# Side-chain replacements in a minibinder against a Saccharomonospora phosphopantetheine-containing protein

Target sequence: MTMPDAGEKGSSDQIGKWLVQQVSAFSGVAAEQIDVTAPLSEYGLDSVSALAICAAIEDEYDIEIEPTLLWDVDTVSALVDSIVERLP

Starting binder sequence: SRRAKIKALIIEGAKALDETVEDVGRENGASPSTTNDVMKLTFKWVMDIIQGEPPNEDRLKTASDETVRLVNEARAKLKDKVEALAAQLN

Folding the sequences together gives this model.
């Protein structure tokens, strides 16, 4: 029986922690202040920053995503789910 | 490659979009929440045009009247720039 990838780079928990750091870096909001259920737009992300986060996701997880993904799913929590669905 | 060129054009469009939407929101006294909604909807339009896709007007059906009005204002201000970017793809 193959163990799932829980606790590794591709786990929901690790992806969530990594995304919070990206949102913190681009928004200037402290990671502790980021609510994973809040709309990402509440953190002052403009469209250039959203594109940069999308590029970082593609590079980190070796997946392809649409540039609009951050606006379609809107929260860190929903974005984690979308990334997990695209992992091999 | 074509994909890399599309991404570069989208980044350029996003820079113009962010400036335009900030101005539109400020000029109209829009809340930060309304200005953000305008940004999201206008960004999707910029993407459609640059990628050669028809704009999806269904995205506006759930938006408030104020948001739709400001999106249309932002689109009008961005039209020439976005069309010039799209033309570079061909």
């Amino acid at each position: 029986m193959t163990m799932p990838d829980a606790g590794e780079k591709g786990s929901s928990d690790q992806i969530g922690k990594w995304l919070v750091q990206q949102v913190s870096a681009f928004s200037g909001v402290a990671a502790e202040q980021i609510d994973v259920t809040a709309p990402l737009s509440e953190y002052g992300l403009d469209s250039v920053s959203a594109l940069a986060i999308c590029a970082a996701i593609e590079d980190e997880y070796d997946i392809e995503i649409e540039p609009t993904l951050l606006w379609d799913v809107d929260t860190v929590s929903a974005l984690v789910d979308s990334i997990v669905e695209r992992l091999p | 490659s074509r994909r890399a060129k599309i991404k570069a054009l989208i980044i350029e469009g996003a820079k113009a979009l962010d400036e335009t939407v900030e101005d539109v929101g400020r000029e109209n006294g829009a809340s930060p929440s309304t200005t953000n909604d305008v940004m999201k909807l206008t960004f999707k339009w910029v993407m459609d045009i640059i990628q050669g896709e028809p704009p999806n007007e269904d995205r506006l059906k759930t938006a408030s009247d104020e948001t739709v009005r400001l999106v249309n204002e932002a689109r009008a201000k961005l039209k020439d720039k976005v069309e010039a970017l799209a033309a570079q793809l061909n």

The site on the target, a phosphopantetheine-containing protein from Saccharomonospora, combined the nonpolar side chains of Val48, Leu51, Pro67 and Trp71 with the hydroxyls of Ser47 and Thr68 and the acidic Asp46, Glu58, Glu64 and Asp72. The 90-residue binder met this surface with its first two helices.

All structures and binding outcomes were computed, not measured. Each step modified the working design, meaning the best variant up to that point, and every replacement was in the binder.

## p.Arg3Phe

In a word, the prediction for p.Arg3Phe was worse. In helix 1, Arg3 had formed salt bridges with target Glu58 and Glu64, whereas phenylalanine lay against target Glu64 and Pro67. A bulky aromatic ring probably suited this acidic edge poorly. The starting design was kept.

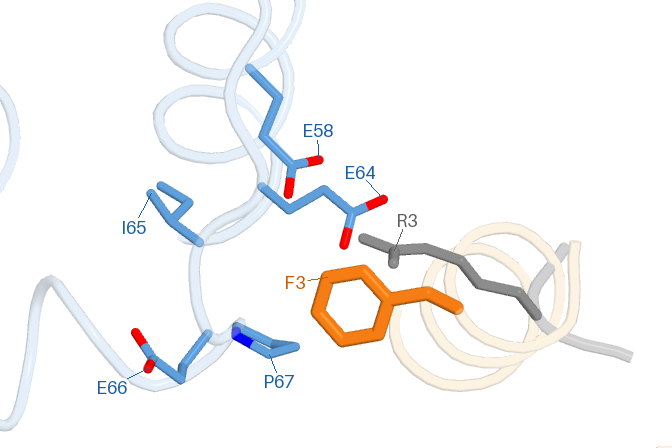
The p.Arg3Phe replacement, with the old side chain in gray, the new one in orange and target residues, including Glu58, Glu64 and Pro67, in blue. Only one of the repeated predictions is pictured each time, with dashes for its possible hydrogen bonds; some don't hold up in repeat predictions, and the text doesn't count them.

## p.Arg3Lys and p.Lys44Tyr

Against the working design, p.Arg3Lys with p.Lys44Tyr ranked far better. Lys3 kept the salt bridge to target Glu64 but not to Glu58. In helix 2, Tyr44 exchanged lysine's salt bridge with target Asp72 for packing against Thr68 and Trp71, and hydrogen bonds to the Asp72 side chain and the backbone of Trp71 and Asp72. Tyrosine's ring and hydroxyl plausibly matched this partly nonpolar, partly polar patch. Both replacements were carried forward.

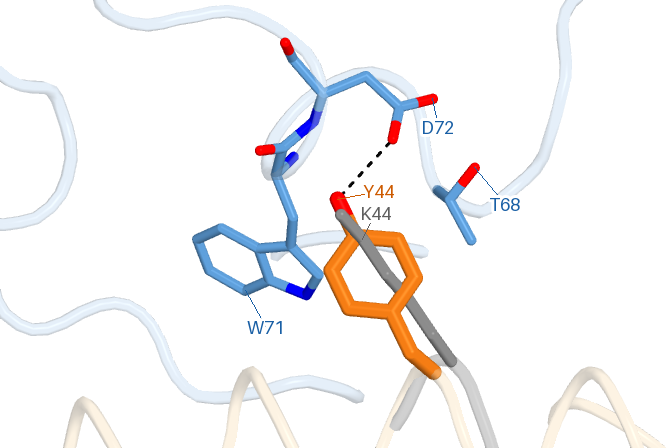
The p.Lys44Tyr replacement beside target Thr68, Trp71 and Asp72.

## p.Lys3Arg

With p.Lys3Arg, the binder was predicted to bind about as well as before. Arginine regained the salt bridge to target Glu58 and the packing against Glu64, to no evident benefit. Because this variant differed from the start only by Tyr44, it traced the preceding gain to the tyrosine. Lys3 stayed.

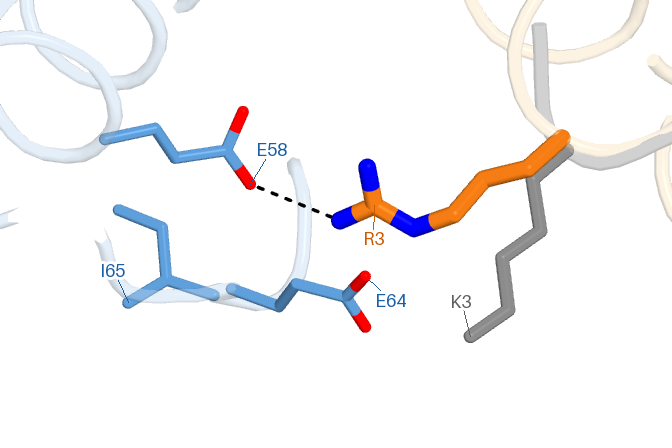
The p.Lys3Arg replacement beside target Glu58, Glu64 and Ile65.

## p.Met39Asn and p.Phe43Thr

The main finding for p.Met39Asn with p.Phe43Thr was a much weaker modelled interaction. In helix 2, Met39 had rested on target Asp46, Ser47 and Trp71, and Phe43 had spanned target Ser47, Leu51, Pro67, Thr68 and Trp71. Their successors reached only target Ser47, Asn39 through a hydrogen bond to its backbone, and binder Asp18 lost its bond to that serine's side chain. Lost nonpolar packing was the likely cause, though neither replacement was tested alone. Both were dropped.

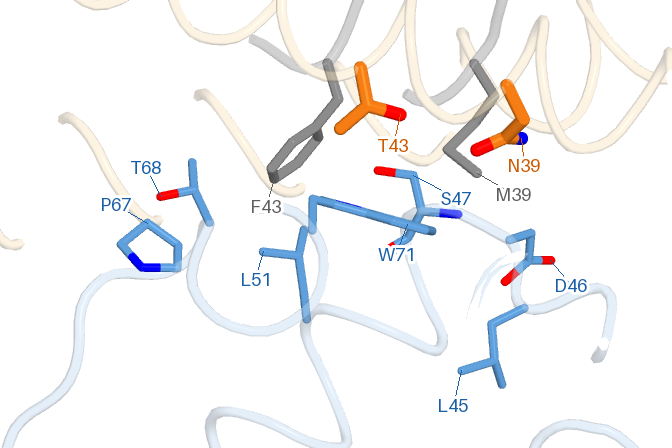
The p.Met39Asn and p.Phe43Thr replacements among target Asp46, Ser47, Leu51, Pro67, Thr68 and Trp71.

## p.Ile11Leu and p.Asp18Gln

Predicted affinity following p.Ile11Leu and p.Asp18Gln, both in helix 1, turned out far lower. Ile11 had only grazed target Leu51, but Asp18 had hydrogen-bonded to the target's Ser47 side chain and the backbone of Ser47 and Val48. A short carboxylate suits the exposed amides at the start of a helix, and glutamine may have lacked that fit. The variant could not be placed reliably on the target and was set aside.

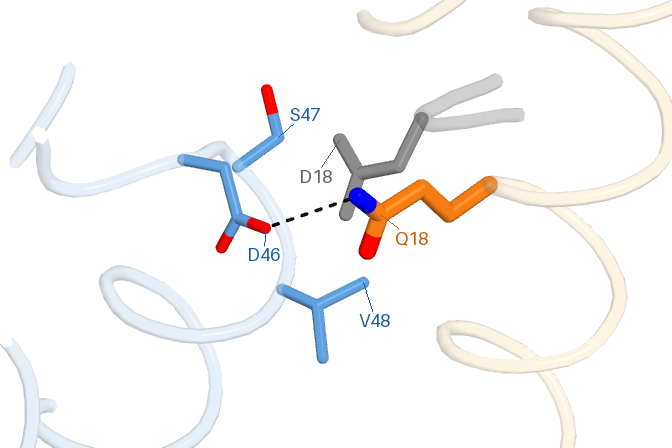
The p.Asp18Gln replacement beside target Asp46, Ser47 and Val48.

## p.Ala14Thr

In brief, p.Ala14Thr gave a far worse prediction. Ala14, in helix 1, had sat against target Ser47, and threonine also reached Val48 and Leu51. However, binder Lys15 lost contact with target Val48, and binder Asp18 lost its hydrogen bond to the target's Ser47 side chain. The branched residue apparently crowded a close approach between the proteins, and alanine was retained.

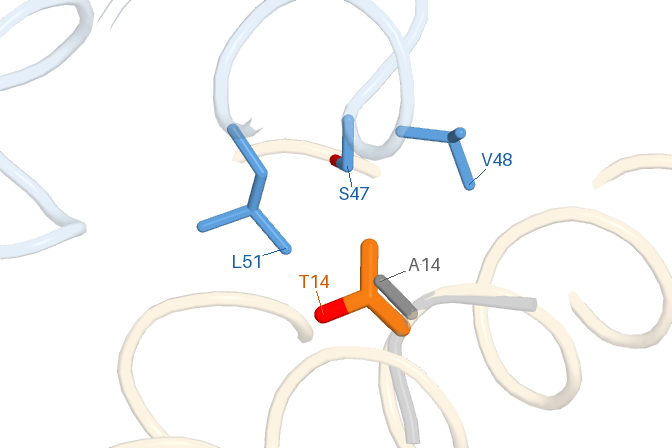
The p.Ala14Thr replacement beside target Ser47, Val48 and Leu51.

## p.Ala14His

Relative to the working design, p.Ala14His ranked far worse. No dependable binding geometry emerged, so its contacts were unknown. The imidazole ring was probably too large for the space that alanine occupied against target Ser47, and it was not adopted.

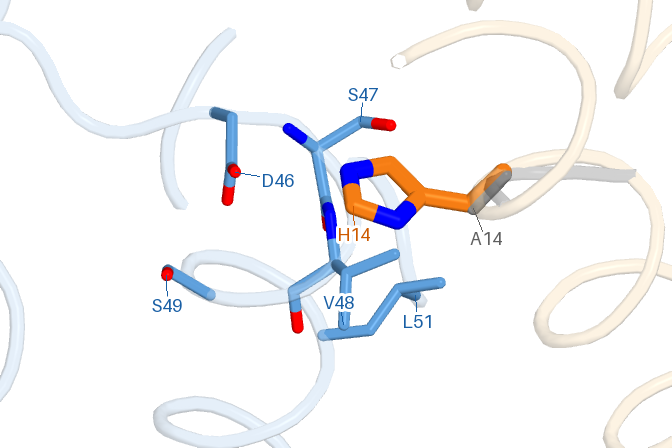
The p.Ala14His variant laid onto the earlier design's pose, near target Asp46, Ser47, Val48 and Leu51.

## p.Lys7Ile and p.Leu17Asp

Together, p.Lys7Ile and p.Leu17Asp were predicted to make the binder bind far less well. In helix 1, Ile7 gave up the salt bridge to target Glu58, while Asp17 hydrogen-bonded to target Ser47, which leucine had only brushed. Binder Lys40 gained a hydrogen bond to the target's Trp71 backbone, but binder Met39 lost target Ser47 and Trp71, and binder Phe43 lost target Pro67. Removing a positive charge and adding a negative one near an acidic surface may both have contributed. Neither was kept.

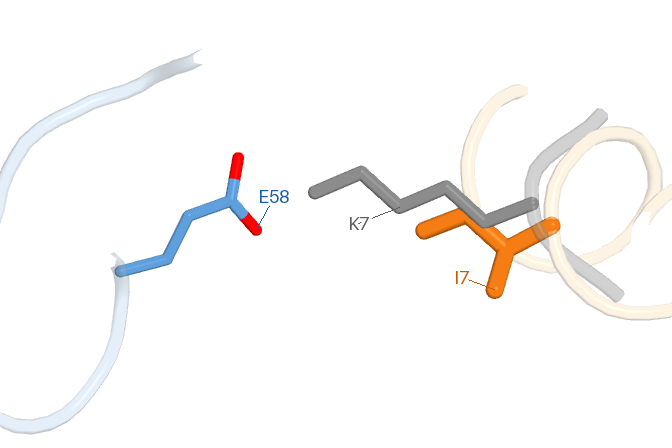
The p.Lys7Ile replacement beside target Glu58.

## p.Lys3Gly and p.Asn36Leu

The point to note about p.Lys3Gly with p.Asn36Leu was that the computed interaction hardly changed. Gly3 lost the salt bridge to target Glu64, and position 36, in helix 2, still only skimmed target Ser41 and Leu45. Binder Met39 again lost target Ser47 and Trp71. The salt bridge from position 3 thus seemed dispensable, unless Leu36 compensated for it. The working design stood.

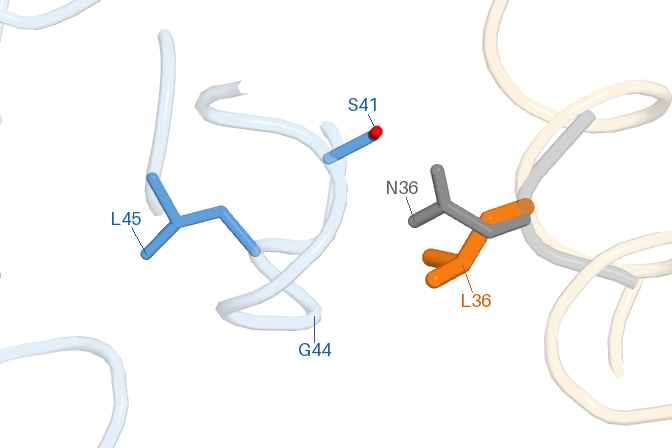
The p.Asn36Leu replacement near target Ser41, Gly44 and Leu45.

## p.Ile10Trp and p.Asp18Ile

Expected affinity after p.Ile10Trp and p.Asp18Ile fell sharply, and the modelled complex was too uncertain to read. Ile10, in helix 1, had packed against target Leu51, where tryptophan may have been too bulky. An isoleucine side chain at position 18 could not reproduce aspartate's hydrogen bonds to target Ser47 and Val48. Either could have explained the result, and both were discarded.

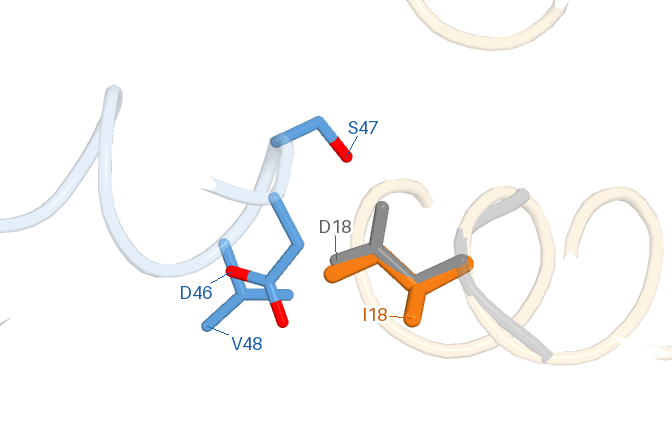
The variant carrying p.Asp18Ile laid onto the earlier design's pose, beside target Asp46, Ser47 and Val48.

## p.Phe43Met and p.Tyr44Val

The computed verdict on p.Phe43Met with p.Tyr44Val was, simply, far worse. Met43 kept target Ser47 and Trp71 but lost Leu51, Pro67 and Thr68. Val44 touched only target Trp71 and made none of tyrosine's hydrogen bonds. Elsewhere, target Trp71 lost binder Met39 and gained binder Met47, and binder Arg59 formed a salt bridge with target Asp72. These new contacts apparently could not substitute for the aromatic pair, which was retained.

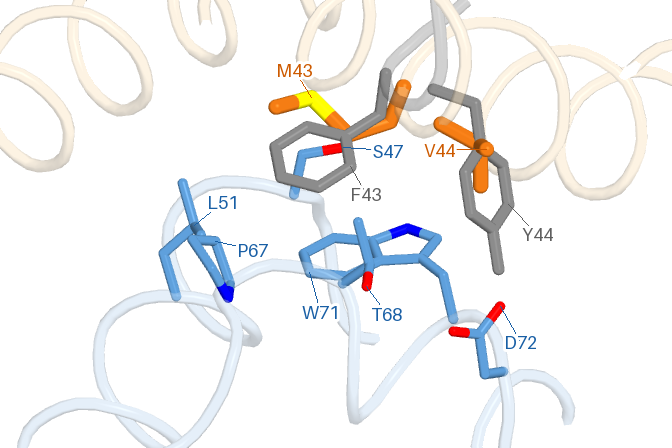
The p.Phe43Met and p.Tyr44Val replacements among target Ser47, Leu51, Pro67, Thr68, Trp71 and Asp72.

## p.Ala14Val and p.Lys15Val

Compared with the working design, p.Ala14Val with p.Lys15Val ranked far lower. Val14 contacted target Ser47, Val48 and Leu51, as threonine had, while Val15 scarcely reached target Val48, on which lysine had rested. The result was consistent with crowding at position 14, although reduced packing at position 15 could have added to it. The pair was dropped.

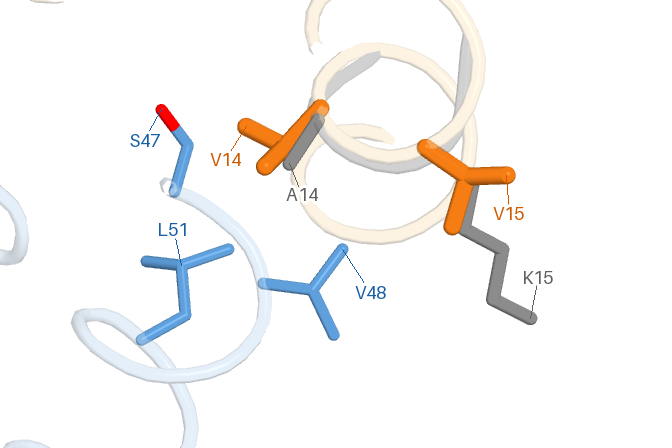
The p.Ala14Val and p.Lys15Val replacements beside target Ser47, Val48 and Leu51.

## p.Lys77Leu

A binder carrying p.Lys77Leu was expected to bind much as before. Position 77 lay in helix 4, where neither side chain made a lasting contact with the target, which presumably explained the indifference. Lysine remained.

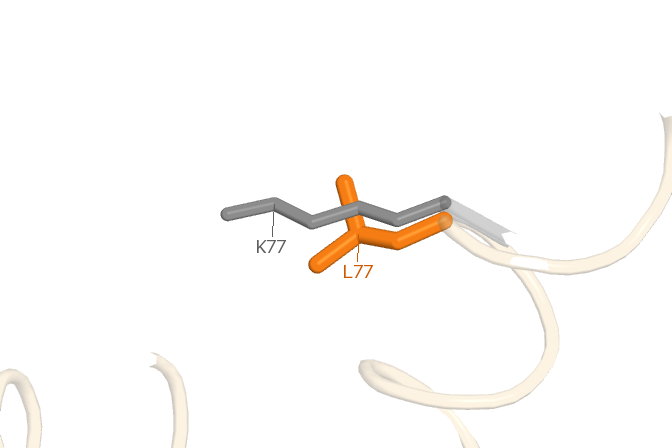
The p.Lys77Leu replacement, with no target residue close enough to be drawn.

## p.Ile11Gln

The essential result for p.Ile11Gln was that it left the predicted interaction about the same. Glutamine, like isoleucine, made only marginal contact with target Leu51, and it was not carried forward. This tolerance suggested that p.Asp18Gln had caused the loss seen alongside p.Ile11Leu, although leucine was never tested alone.

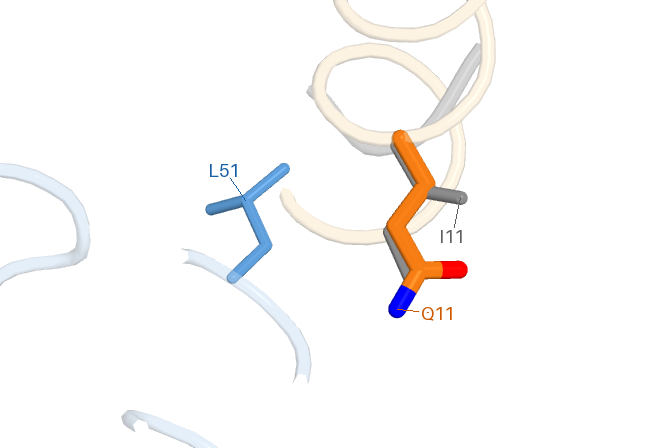
The p.Ile11Gln replacement near target Leu51.

## p.Ala14Leu and p.Phe43Ala

Modelled affinity following p.Ala14Leu and p.Phe43Ala proved far lower, with no trustworthy arrangement of the complex. Leucine added bulk at the close approach to target Ser47, while alanine removed the ring that had stretched from target Leu51 to Trp71. Crowding, a cavity or both could have been responsible, and neither replacement was kept.

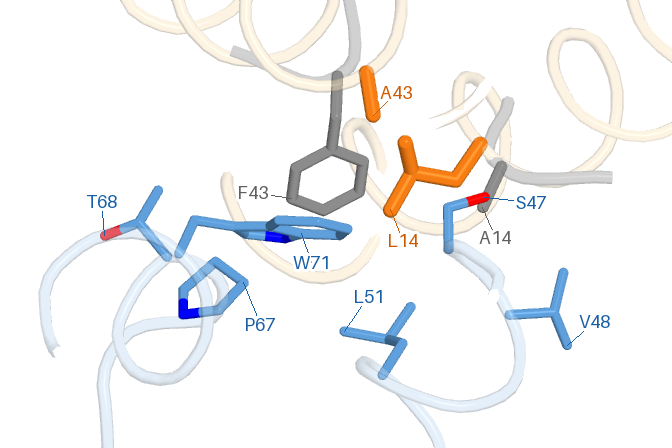
The p.Ala14Leu and p.Phe43Ala replacements among target Ser47, Val48, Leu51, Pro67, Thr68 and Trp71.

## p.Asp18Lys and p.Phe43Val

Put briefly, p.Asp18Lys with p.Phe43Val was predicted to be far worse, and its contacts could not be assigned. Asp18 had sat near the like-charged target Asp46, so lysine might have seemed complementary. Any such benefit was probably outweighed by losing aspartate's hydrogen bonds, phenylalanine's broad packing or both. The working design was unchanged.

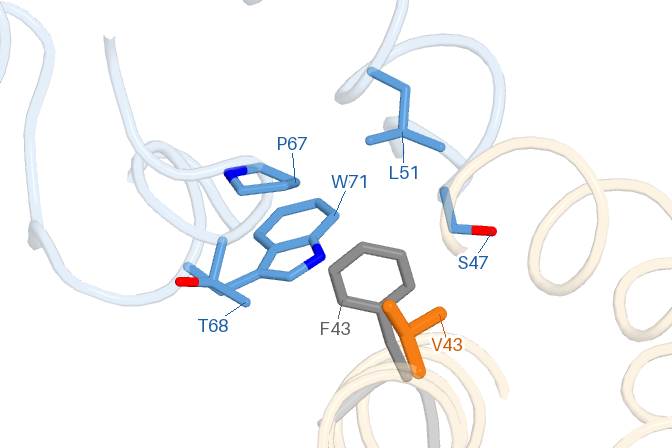
The variant carrying p.Phe43Val laid onto the earlier design's pose, among target Ser47, Leu51, Pro67, Thr68 and Trp71.

## p.Asp18Arg and p.Met39His

Set against the working design, p.Asp18Arg with p.Met39His ranked far worse and yielded no credible placement. Arginine was unlikely to replace a short hydrogen-bond acceptor at target Ser47 and Val48, and histidine may have fitted less well than flexible methionine between target Asp46 and Trp71. Their effects could not be separated, and both were rejected.

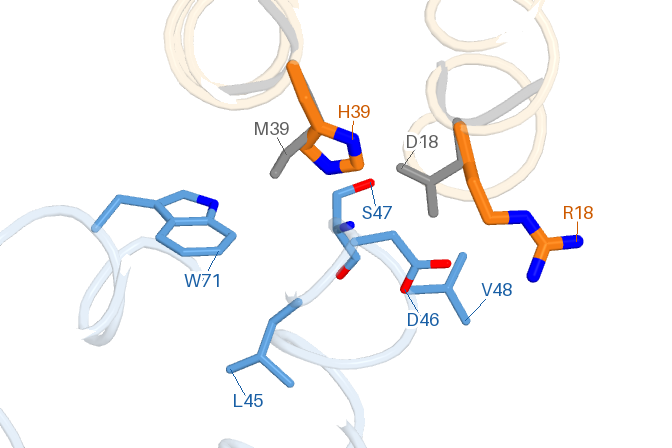
The p.Asp18Arg and p.Met39His variant laid onto the earlier design's pose, near target Asp46, Ser47, Val48 and Trp71.

## p.Met47Val

The p.Met47Val replacement was predicted to make the binder bind better. In helix 2, valine lay against target Pro67 and Thr68 just as methionine had, so the contacts did not explain the gain. A compact, less flexible side chain may have filled the same spot at a lower entropic cost. Val47 joined the working design.

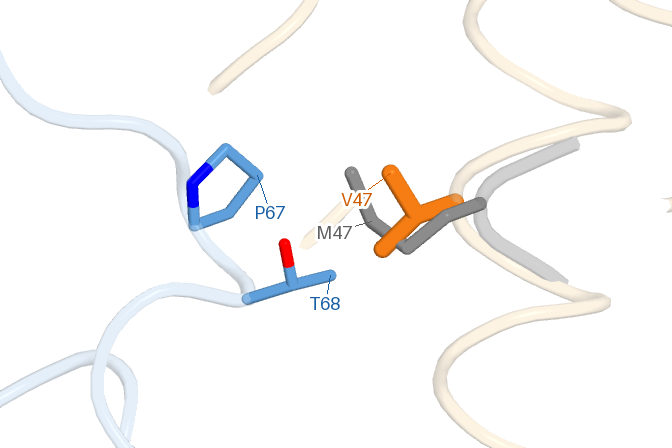
The p.Met47Val replacement beside target Pro67 and Thr68.

## The design with p.Arg3Lys, p.Lys44Tyr and p.Met47Val

The best design overall ranked far above the start, and its interface was predicted with confidence.

Final binder sequence: SRKAKIKALIIEGAKALDETVEDVGRENGASPSTTNDVMKLTFYWVVDIIQGEPPNEDRLKTASDETVRLVNEARAKLKDKVEALAAQLN

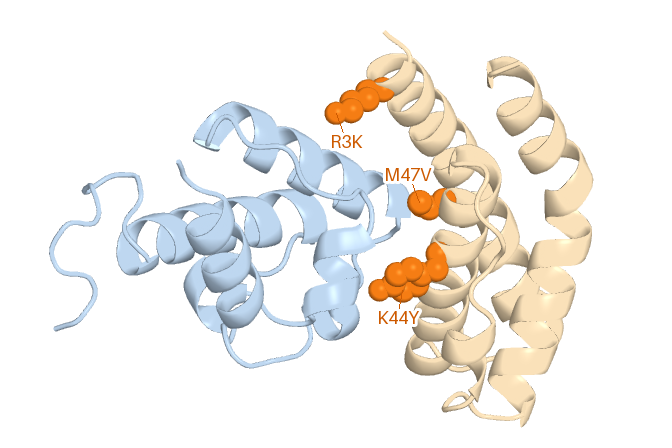
The whole final complex, with the target in pale blue, the binder in pale orange and the side chains that differ from the start as orange spheres.

On binder helix 2, the predictions favored Tyr44 for packing and hydrogen bonding at target Thr68, Trp71 and Asp72, and compact Val47 against target Pro67 and Thr68. They also favored keeping aromatic Phe43 across the nonpolar center, with flexible Met39 nearby. On helix 1, they favored a very small residue, Ala14, against target Ser47, and a short acceptor, Asp18, at target Ser47 and Val48, supported by basic Lys7 at target Glu58 and aliphatic Ile10 at target Leu51. The evidence was most direct for binder positions 14, 44 and 47, since the others were changed only in pairs.

Binder positions 11, 36 and 77 tolerated the replacements in the neutral variants, and position 3 accepted arginine, lysine or, alongside Leu36, glycine. The predictions argued against phenylalanine at position 3 and added bulk at 14 and, less directly, against replacing Asp18, shrinking Phe43 or making helix 1 more acidic around positions 7 and 17.